Client: The target is a bacterial VOC domain-containing protein.

Target sequence: MGDDTADPNLIVTQGVHHLGLTVSHLAESATFFTETLGWREVRRVPEYPAIFVSDGTIMVTLWQVAEAGPSQSFDHQHNVGLHHVAFEVASRAVLESVFARVTASGARIEFAPELLREGPAMHMMCYEPSGIRIEFIWLPE

Starting minibinder sequence: NKRKKKEDLTKEDLERIPQYIYAIGVLIKRYRELPKDSRNAKLTLKEIKKVQEILNVLMEEEDYQKVIKKLRQ

Modelled complex:
């Protein structure tokens, strides 16, 4: 069982286990995931500090940026690293609801729900409270 | 927090108003579809109030009242 590494064309991973994000506003970022997106907090690491959240499919681990010394703001155009993360939503109606709830949270909207190229898929883009760029995407069946 | 006058709004402020009006329409529809007095209905009402406060800051009083009146119908 699990001894498939000899085939160079075999995909050896089964998906993303979790995504680690360094955030500048840990409590506010965690609240965005739990209140606005309806995720659950699944763990805290008080000594870092860190807060782990999950939607049941993926875990996002949020880590407070170190206070000592300068830190870089998130900048998808100028910093090597994360450009954005995209979360899939189940329907157009869910995408619209996410947009409205993100808006109500005070988070910055980059663009509201719109067609992905020619469609019918749709997406939107926003920034969570620490400025990390987040996409929500609906893919029709 | 006093309302900005329309002539004090930046271009960015003006560009966000349609997004807020659209968002609050979606929230009101959600609120109407939720069980009365449910936890989710109470949370959605809180979200509506937050967007109303934002619109109140961004819009002149007359325009704000027109939007609010239309949304309540």

Consultant: All the structures and outcomes here are computed predictions about the interface, not measurements.

Client: Say whether the binder mutation L27Q raises binding.

Consultant: It doesn't; predicted binding falls sharply. Leu27, on the binder's first helix, rests against the target's Ala100, whereas the glutamine design finds no reliable binding position. A polar amide is probably a poor partner for that alanine's methyl group.

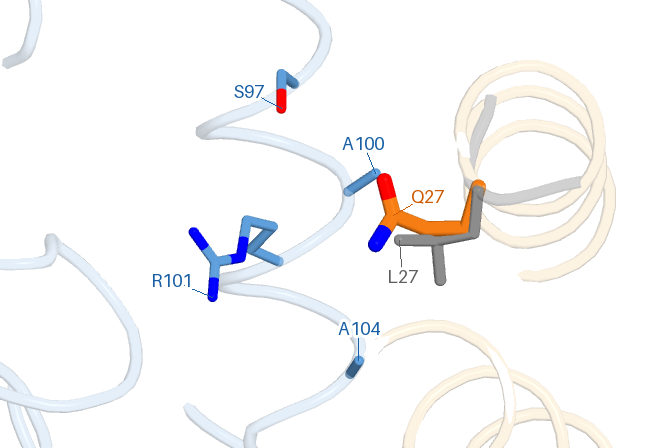
L27Q laid onto the earlier pose near target Ala100 and Arg101, with the old side chain gray, the new one orange and target residues blue. The close-ups each come from a single predicted structure, whose polar contacts are dashed; only those that persist from model to model count as bonds in the text.

Client: How would you characterise the impact of Y20Q on the bound state?

Consultant: The modelled bound state is greatly destabilised. Tyr20, also on the first helix, lies against the target's Thr103, and with glutamine the binder's placement becomes uncertain. The broad ring seems to supply a packing surface that a slimmer, flexible side chain cannot.

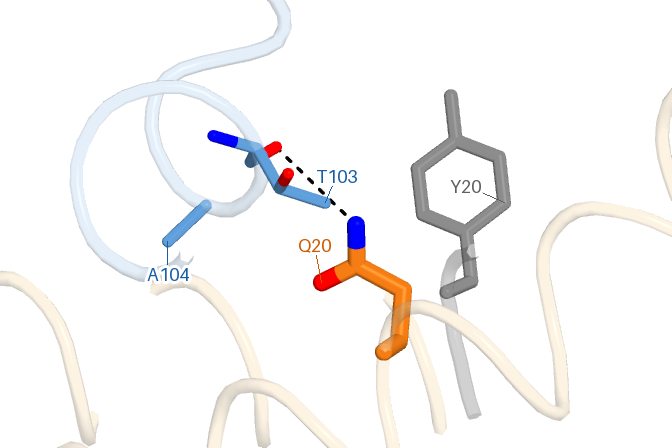
Y20Q with target Thr103 and Ala104.

Client: Can you tell me how binding shifts, if at all, with Q19W?

Consultant: It shifts downward in the prediction. The binder's Gln19 sits against the target's Phe99. Tryptophan might look like a natural partner for that ring, but this design has no dependable docked arrangement. Its bulk may be hard to accommodate, though the contacts cannot confirm that.

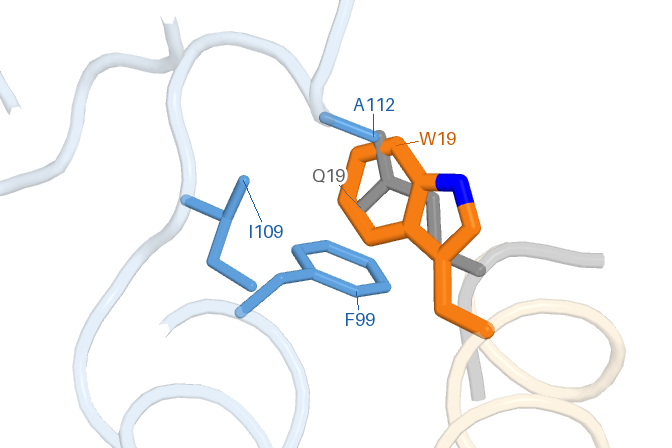
Q19W with target Phe99, Ile109 and Ala112.

Client: Does V51I raise binding?

Consultant: It doesn't; predicted binding is about flat. Val51, on the binder's second helix, meets the target's Ala104, and isoleucine does likewise. The extra carbon apparently adds nothing useful, so the starting sequence remains the baseline for comparison.

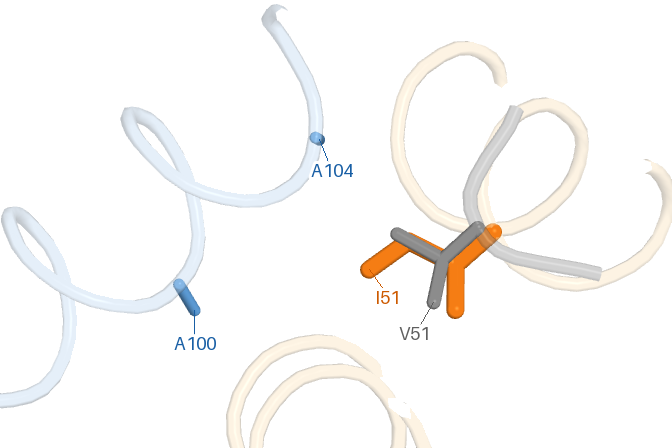
V51I with target Ala100 and Ala104.

Client: What does E47A do to the bound state?

Consultant: It is predicted to stabilise it greatly, and this design becomes the baseline. Glu47, on the second helix, lies against the target's Arg101 and Ala104 and forms a salt bridge with the arginine. Alanine only grazes them. Meanwhile, binder Arg39 gains hydrogen bonds to the backbone of target Gly38 and Trp39 and leans on target Arg40, and binder Arg30 is no longer close to the similarly positive Arg101. The smaller side chain may let the helices settle in a way that outweighs the lost salt bridge.

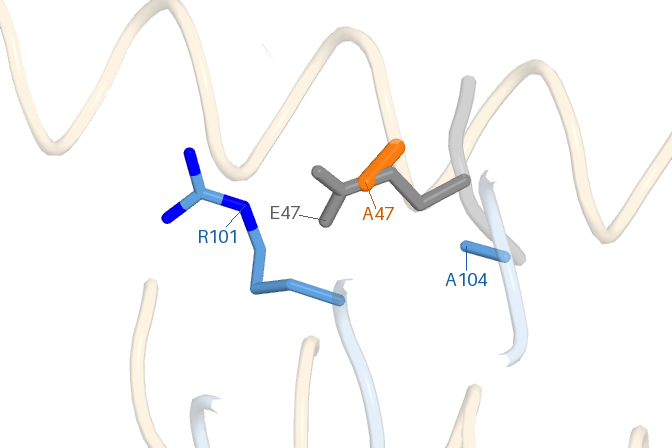
E47A with target Arg101 and Ala104.

Client: How does binding shift, if at all, with N40Q?

Consultant: Computed binding hardly shifts. Asn40, on the second helix, has no consistent contact with the target, and glutamine merely brushes the target's Gly38 and Arg101. The longer reach brings no firm interaction, and the baseline keeps asparagine.

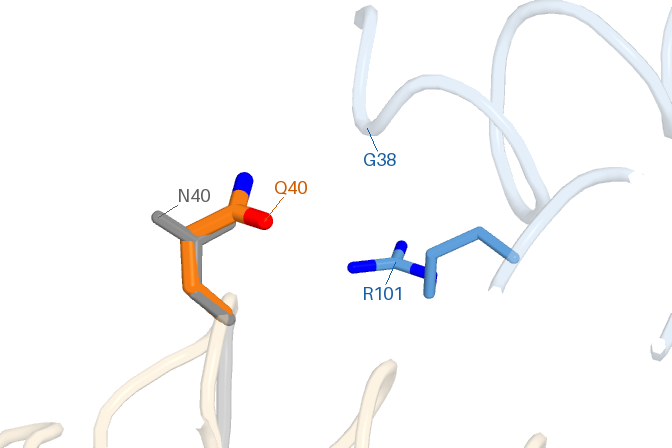
N40Q with target Gly38 and Arg101.

Client: Say whether K50V raises binding.

Consultant: It doesn't; it lowers predicted binding a great deal. In the baseline, Lys50 on the second helix lies along the target's Ser105 and hydrogen-bonds to its backbone. Valine loses both interactions and only skims target Ala104. Its short side chain has no hydrogen-bond donor, which plausibly explains the drop.

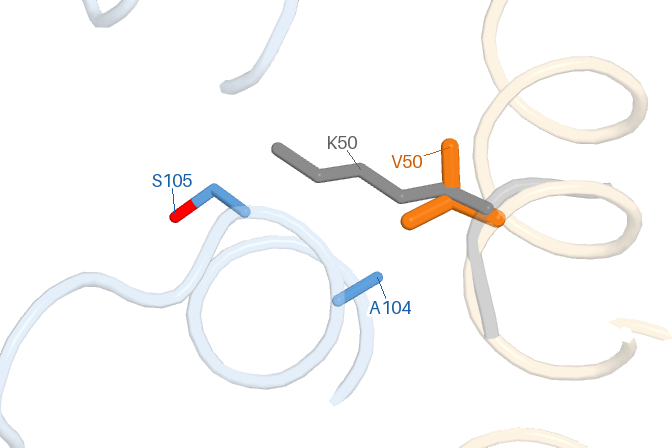
K50V with target Ala104 and Ser105.

Client: How would you characterise the impact of K50I?

Consultant: The modelled complex is strongly destabilised again. Isoleucine also gives up the contacts with target Ser105 for a faint touch on Ala104. Together, the two designs suggest that a branched hydrocarbon cannot replace lysine's reach and polar tip here.

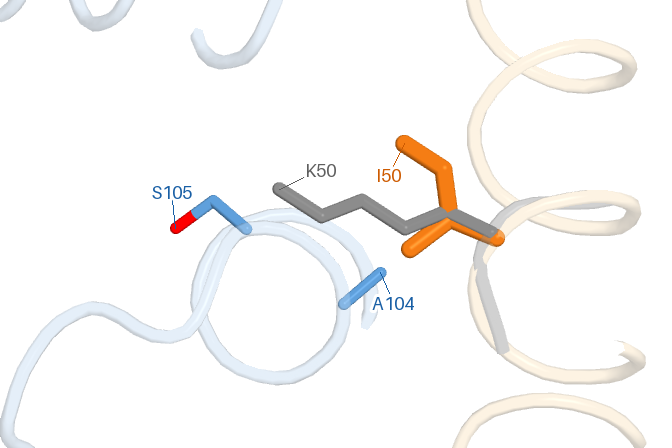
K50I with target Ala104 and Ser105.

Client: Which way does binding move, if at all, with V51G?

Consultant: It moves upward in the prediction, and V51G joins E47A in the baseline. Where valine's side chain meets the target's Ala104, glycine makes a backbone-to-backbone hydrogen bond with it, although binder Gln19 loses a contact with target Thr103. Glycine usually costs helix stability, but here the absence of a side chain probably lets the two main chains approach more closely.

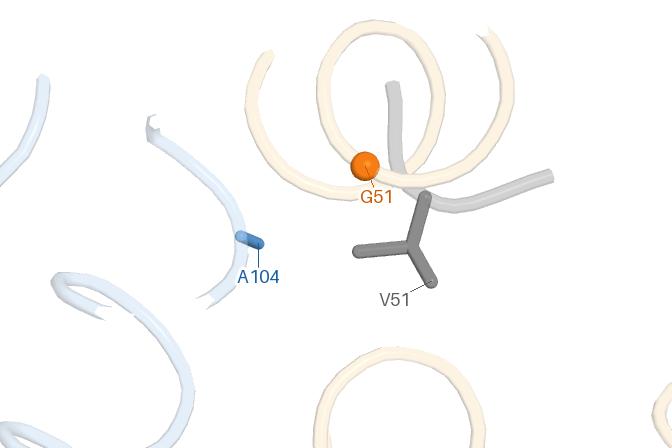
V51G with target Ala104.

Client: Does T44Y strengthen binding?

Consultant: No, binding is expected to be much weaker. Thr44, on the second helix, hydrogen-bonds to the target's Arg101. Tyrosine instead bonds to the backbone of target Glu96 and rests on Ala100, with the whole binder docked differently. The large ring probably doesn't fit the baseline arrangement, and its new contacts don't compensate.

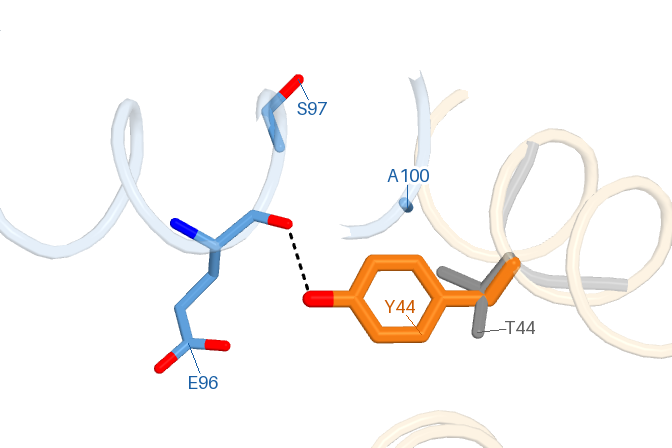
T44Y with target Glu96, Ser97 and Ala100, the old binder laid onto the new pose.

Client: What is the impact of L27F on the bound state?

Consultant: It is heavily destabilised in the model. Binder Leu27 now fits against the target's Ala100 and Arg101, while phenylalanine meets Phe99, Ala100 and Thr103 in an altered pose. Since glutamine also fares badly, this position seems to need leucine's size and shape as well as its nonpolar character.

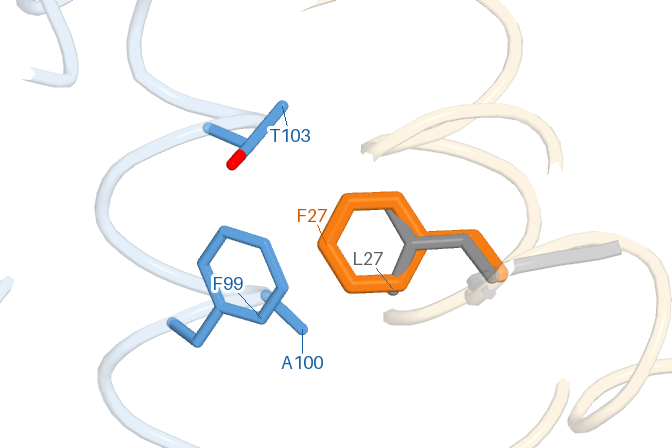
L27F with target Phe99, Ala100 and Thr103, the old binder laid onto the new pose.

Client: Could you tell me whether binding shifts with L43Y?

Consultant: Predicted binding shifts downward. Leu43, on the second helix, lies against the target's Glu35. Tyrosine keeps that contact, and binder Asn40 even gains a hydrogen bond to target Arg101, so the contacts don't explain the decline. Leucine stays.

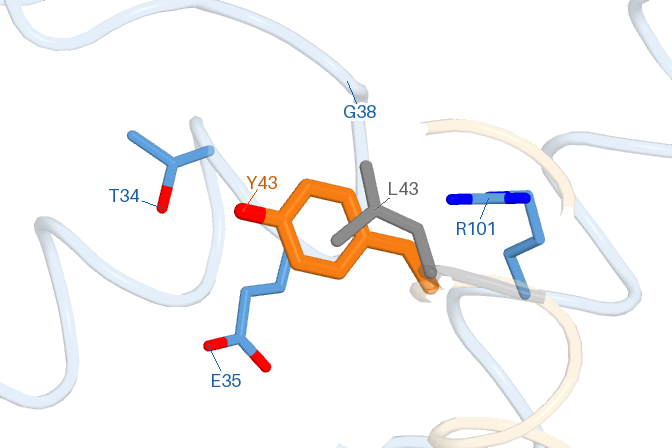
L43Y with target Thr34, Glu35, Gly38 and Arg101.

Client: Say whether I54N raises binding.

Consultant: It does in the prediction, and the mutation is carried forward. Ile54, on the second helix, only grazes the target's Ala104, Ser105 and Gly106, whereas asparagine hydrogen-bonds to the Ala104 backbone. Binder Arg16 also gains bonds to the backbone of target Thr103 and Ala107 and settles against Gly106. The target's helix ends here, and helix ends tend to expose carbonyl groups, which may be why an amide suits the spot.

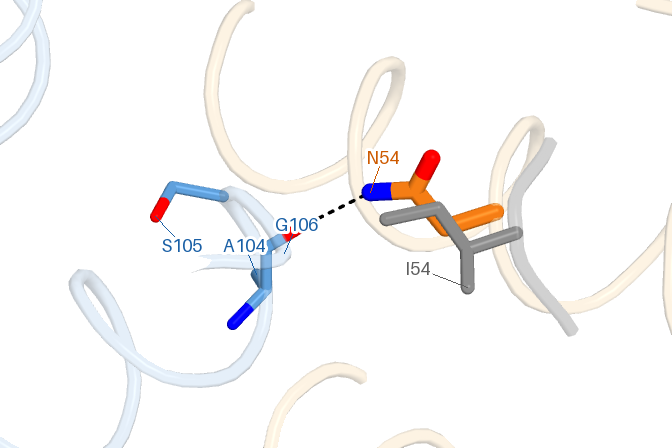
I54N with target Ala104, Ser105 and Gly106.

Client: How does A23G affect the bound state?

Consultant: The computed bound state is destabilised. Ala23, on the first helix, nestles against the target's Ala100 and Thr103, and glycine keeps just a trace of the Ala100 contact. Binder Arg16 gains packing against Thr103, while binder Tyr22 loses its packing against target Glu96. Alanine's methyl probably fills a small space and helps steady the helix.

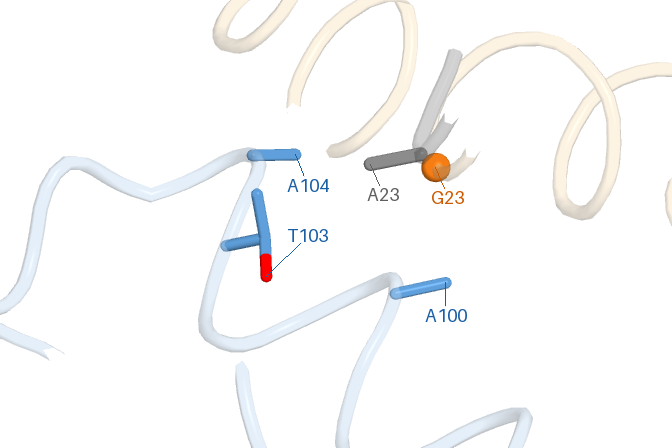
A23G with target Ala100, Thr103 and Ala104.

Client: Is there any shift in binding with K46G?

Consultant: There is essentially none in the prediction, so the baseline stands. Lys46, on the second helix, forms a salt bridge with the target's Glu35. Glycine has no lasting contact, and binder Tyr22 loses its packing against target Glu96. The bridge seems to contribute little, as often happens when water competes for the charges.

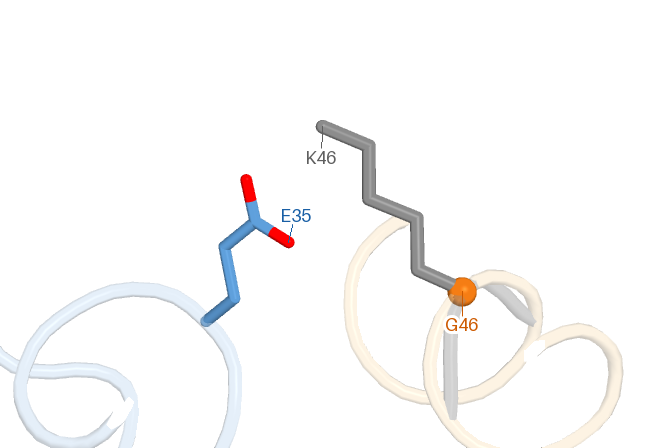
K46G with target Glu35.

Client: Does G51V raise binding in the present baseline?

Consultant: It doesn't; modelled binding drops steeply. Gly51 only lightly touches target Ala104 in this baseline, and valine restores side-chain packing there. Binder Arg39, Lys46 and Lys50 gain contacts with target Thr34, Glu35 and Ser105 respectively, but binder Arg16 loses its hold on Thr103, Gly106 and Ala107. Valine may act as a spacer that keeps the binder from seating closely against the end of the target's helix.

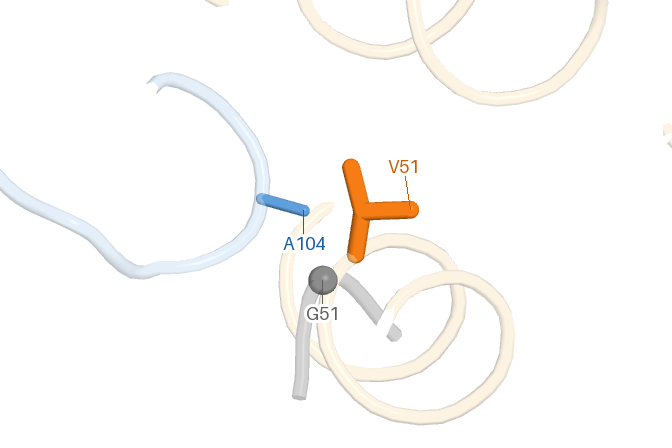
G51V with target Ala104.

Client: How would you characterise the effect of R30E on the bound state?

Consultant: The predicted bound state is stabilised, and this design becomes the baseline. Arg30, on the first helix, has no stable partner on the target. Glutamate forms a salt bridge with the target's Arg101 and a hydrogen bond to Ser97. Elsewhere, binder Arg16 gains packing against target Thr103, and binder Tyr22 loses it against Glu96. The likeliest reason for the gain is that a negative charge complements Arg101.

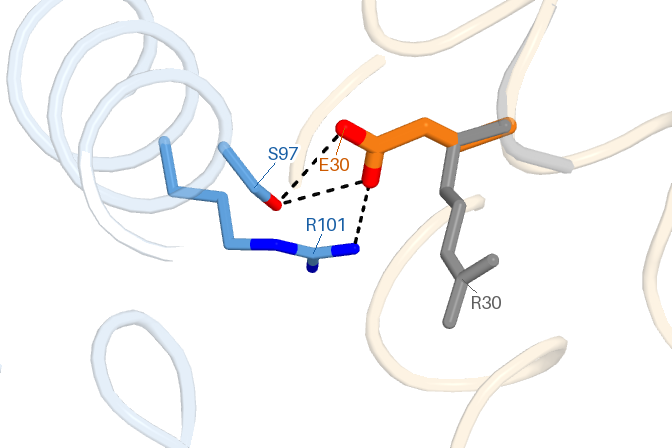
R30E with target Ser97 and Arg101.

Client: How does binding shift, if at all, with T44V?

Consultant: It is expected to stay about level, and threonine is kept. Valine loses the hydrogen bond to target Arg101 and scarcely contacts it, but binder Asn40 picks up a bond to that arginine. Binder Glu30 gains packing against target Ser97, while binder Arg16 loses it against Thr103. Valine is close to threonine in shape, so, set beside T44Y, this suggests that size matters more here than the hydroxyl.

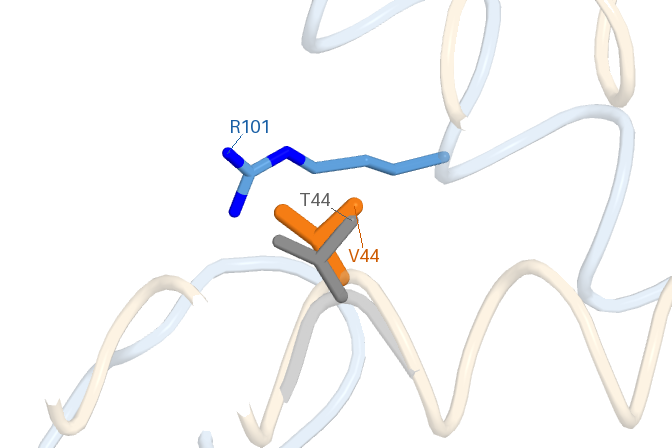
T44V with target Arg101.

Client: Say whether N40L raises binding.

Consultant: It doesn't; computed binding is roughly flat. Binder Asn40 has no persistent target contact in the baseline, and leucine only just reaches the target's Arg101. As with glutamine, the side chain seems too peripheral to matter much.

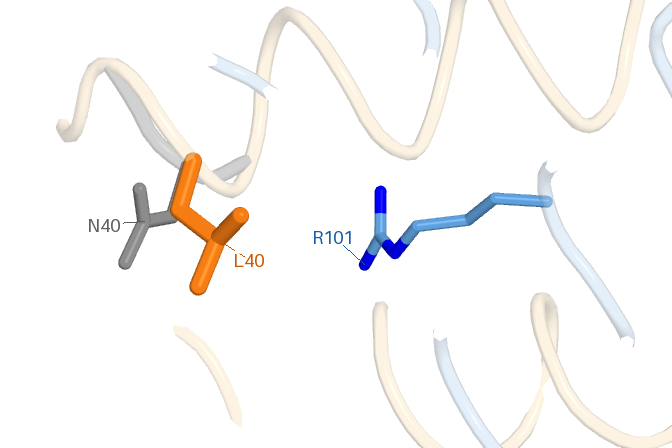
N40L with target Arg101.

Client: Which design comes out best overall?

Consultant: It is the one carrying R30E, E47A, V51G and I54N. Its predicted binding is far better than the starting design's, and its interface is modelled with confidence.

Its sequence is: NKRKKKEDLTKEDLERIPQYIYAIGVLIKEYRELPKDSRNAKLTLKAIKKGQENLNVLMEEEDYQKVIKKLRQ

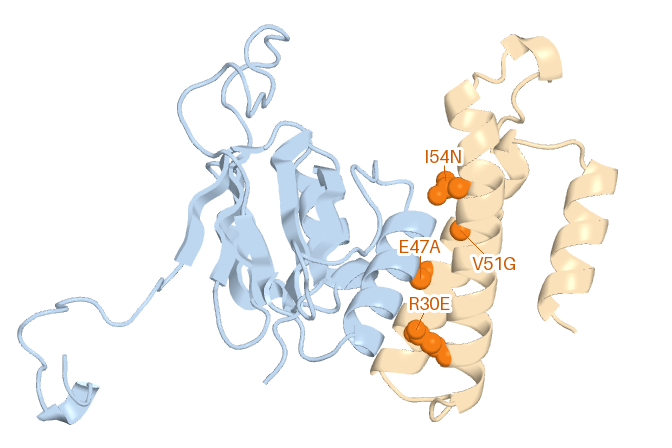
The whole final complex, with the target pale blue, the binder pale orange and the side chains that differ from the start as orange spheres.

Client: What does this target want from a binder?

Consultant: The predictions favor a close fit against the target helix running from Glu96 to Ser105. On the binder's first helix, that means a broad ring at Tyr20, a small methyl group at Ala23 and a medium-sized aliphatic side chain at Leu27, together covering target Ala100 and Thr103. Glutamate is favored at binder position 30, where it pairs with target Arg101.

On the second helix, they favor little bulk facing target Arg101 and Ala104: threonine or valine at 44, alanine at 47 and glycine at 51. Leucine is preferred to tyrosine at 43, while the end of the target's helix suits a long, polar Lys50 and a hydrogen-bonding Asn54. Binder Arg16 and Arg39 bond to the target's backbone on either side, though no mutation tests them directly. Binder positions 40 and 46 tolerate the substitutions tried.

The predictions argue against large rings at binder positions 19, 27 and 44, glutamine at 20 or 27, branched hydrocarbons at 50, valine at 51 and glycine at 23. They also favor judging each salt bridge by its setting: glutamate pairs with target Arg101 from either 30 or 47, yet modelled binding improves on adding it at 30 and on removing it at 47.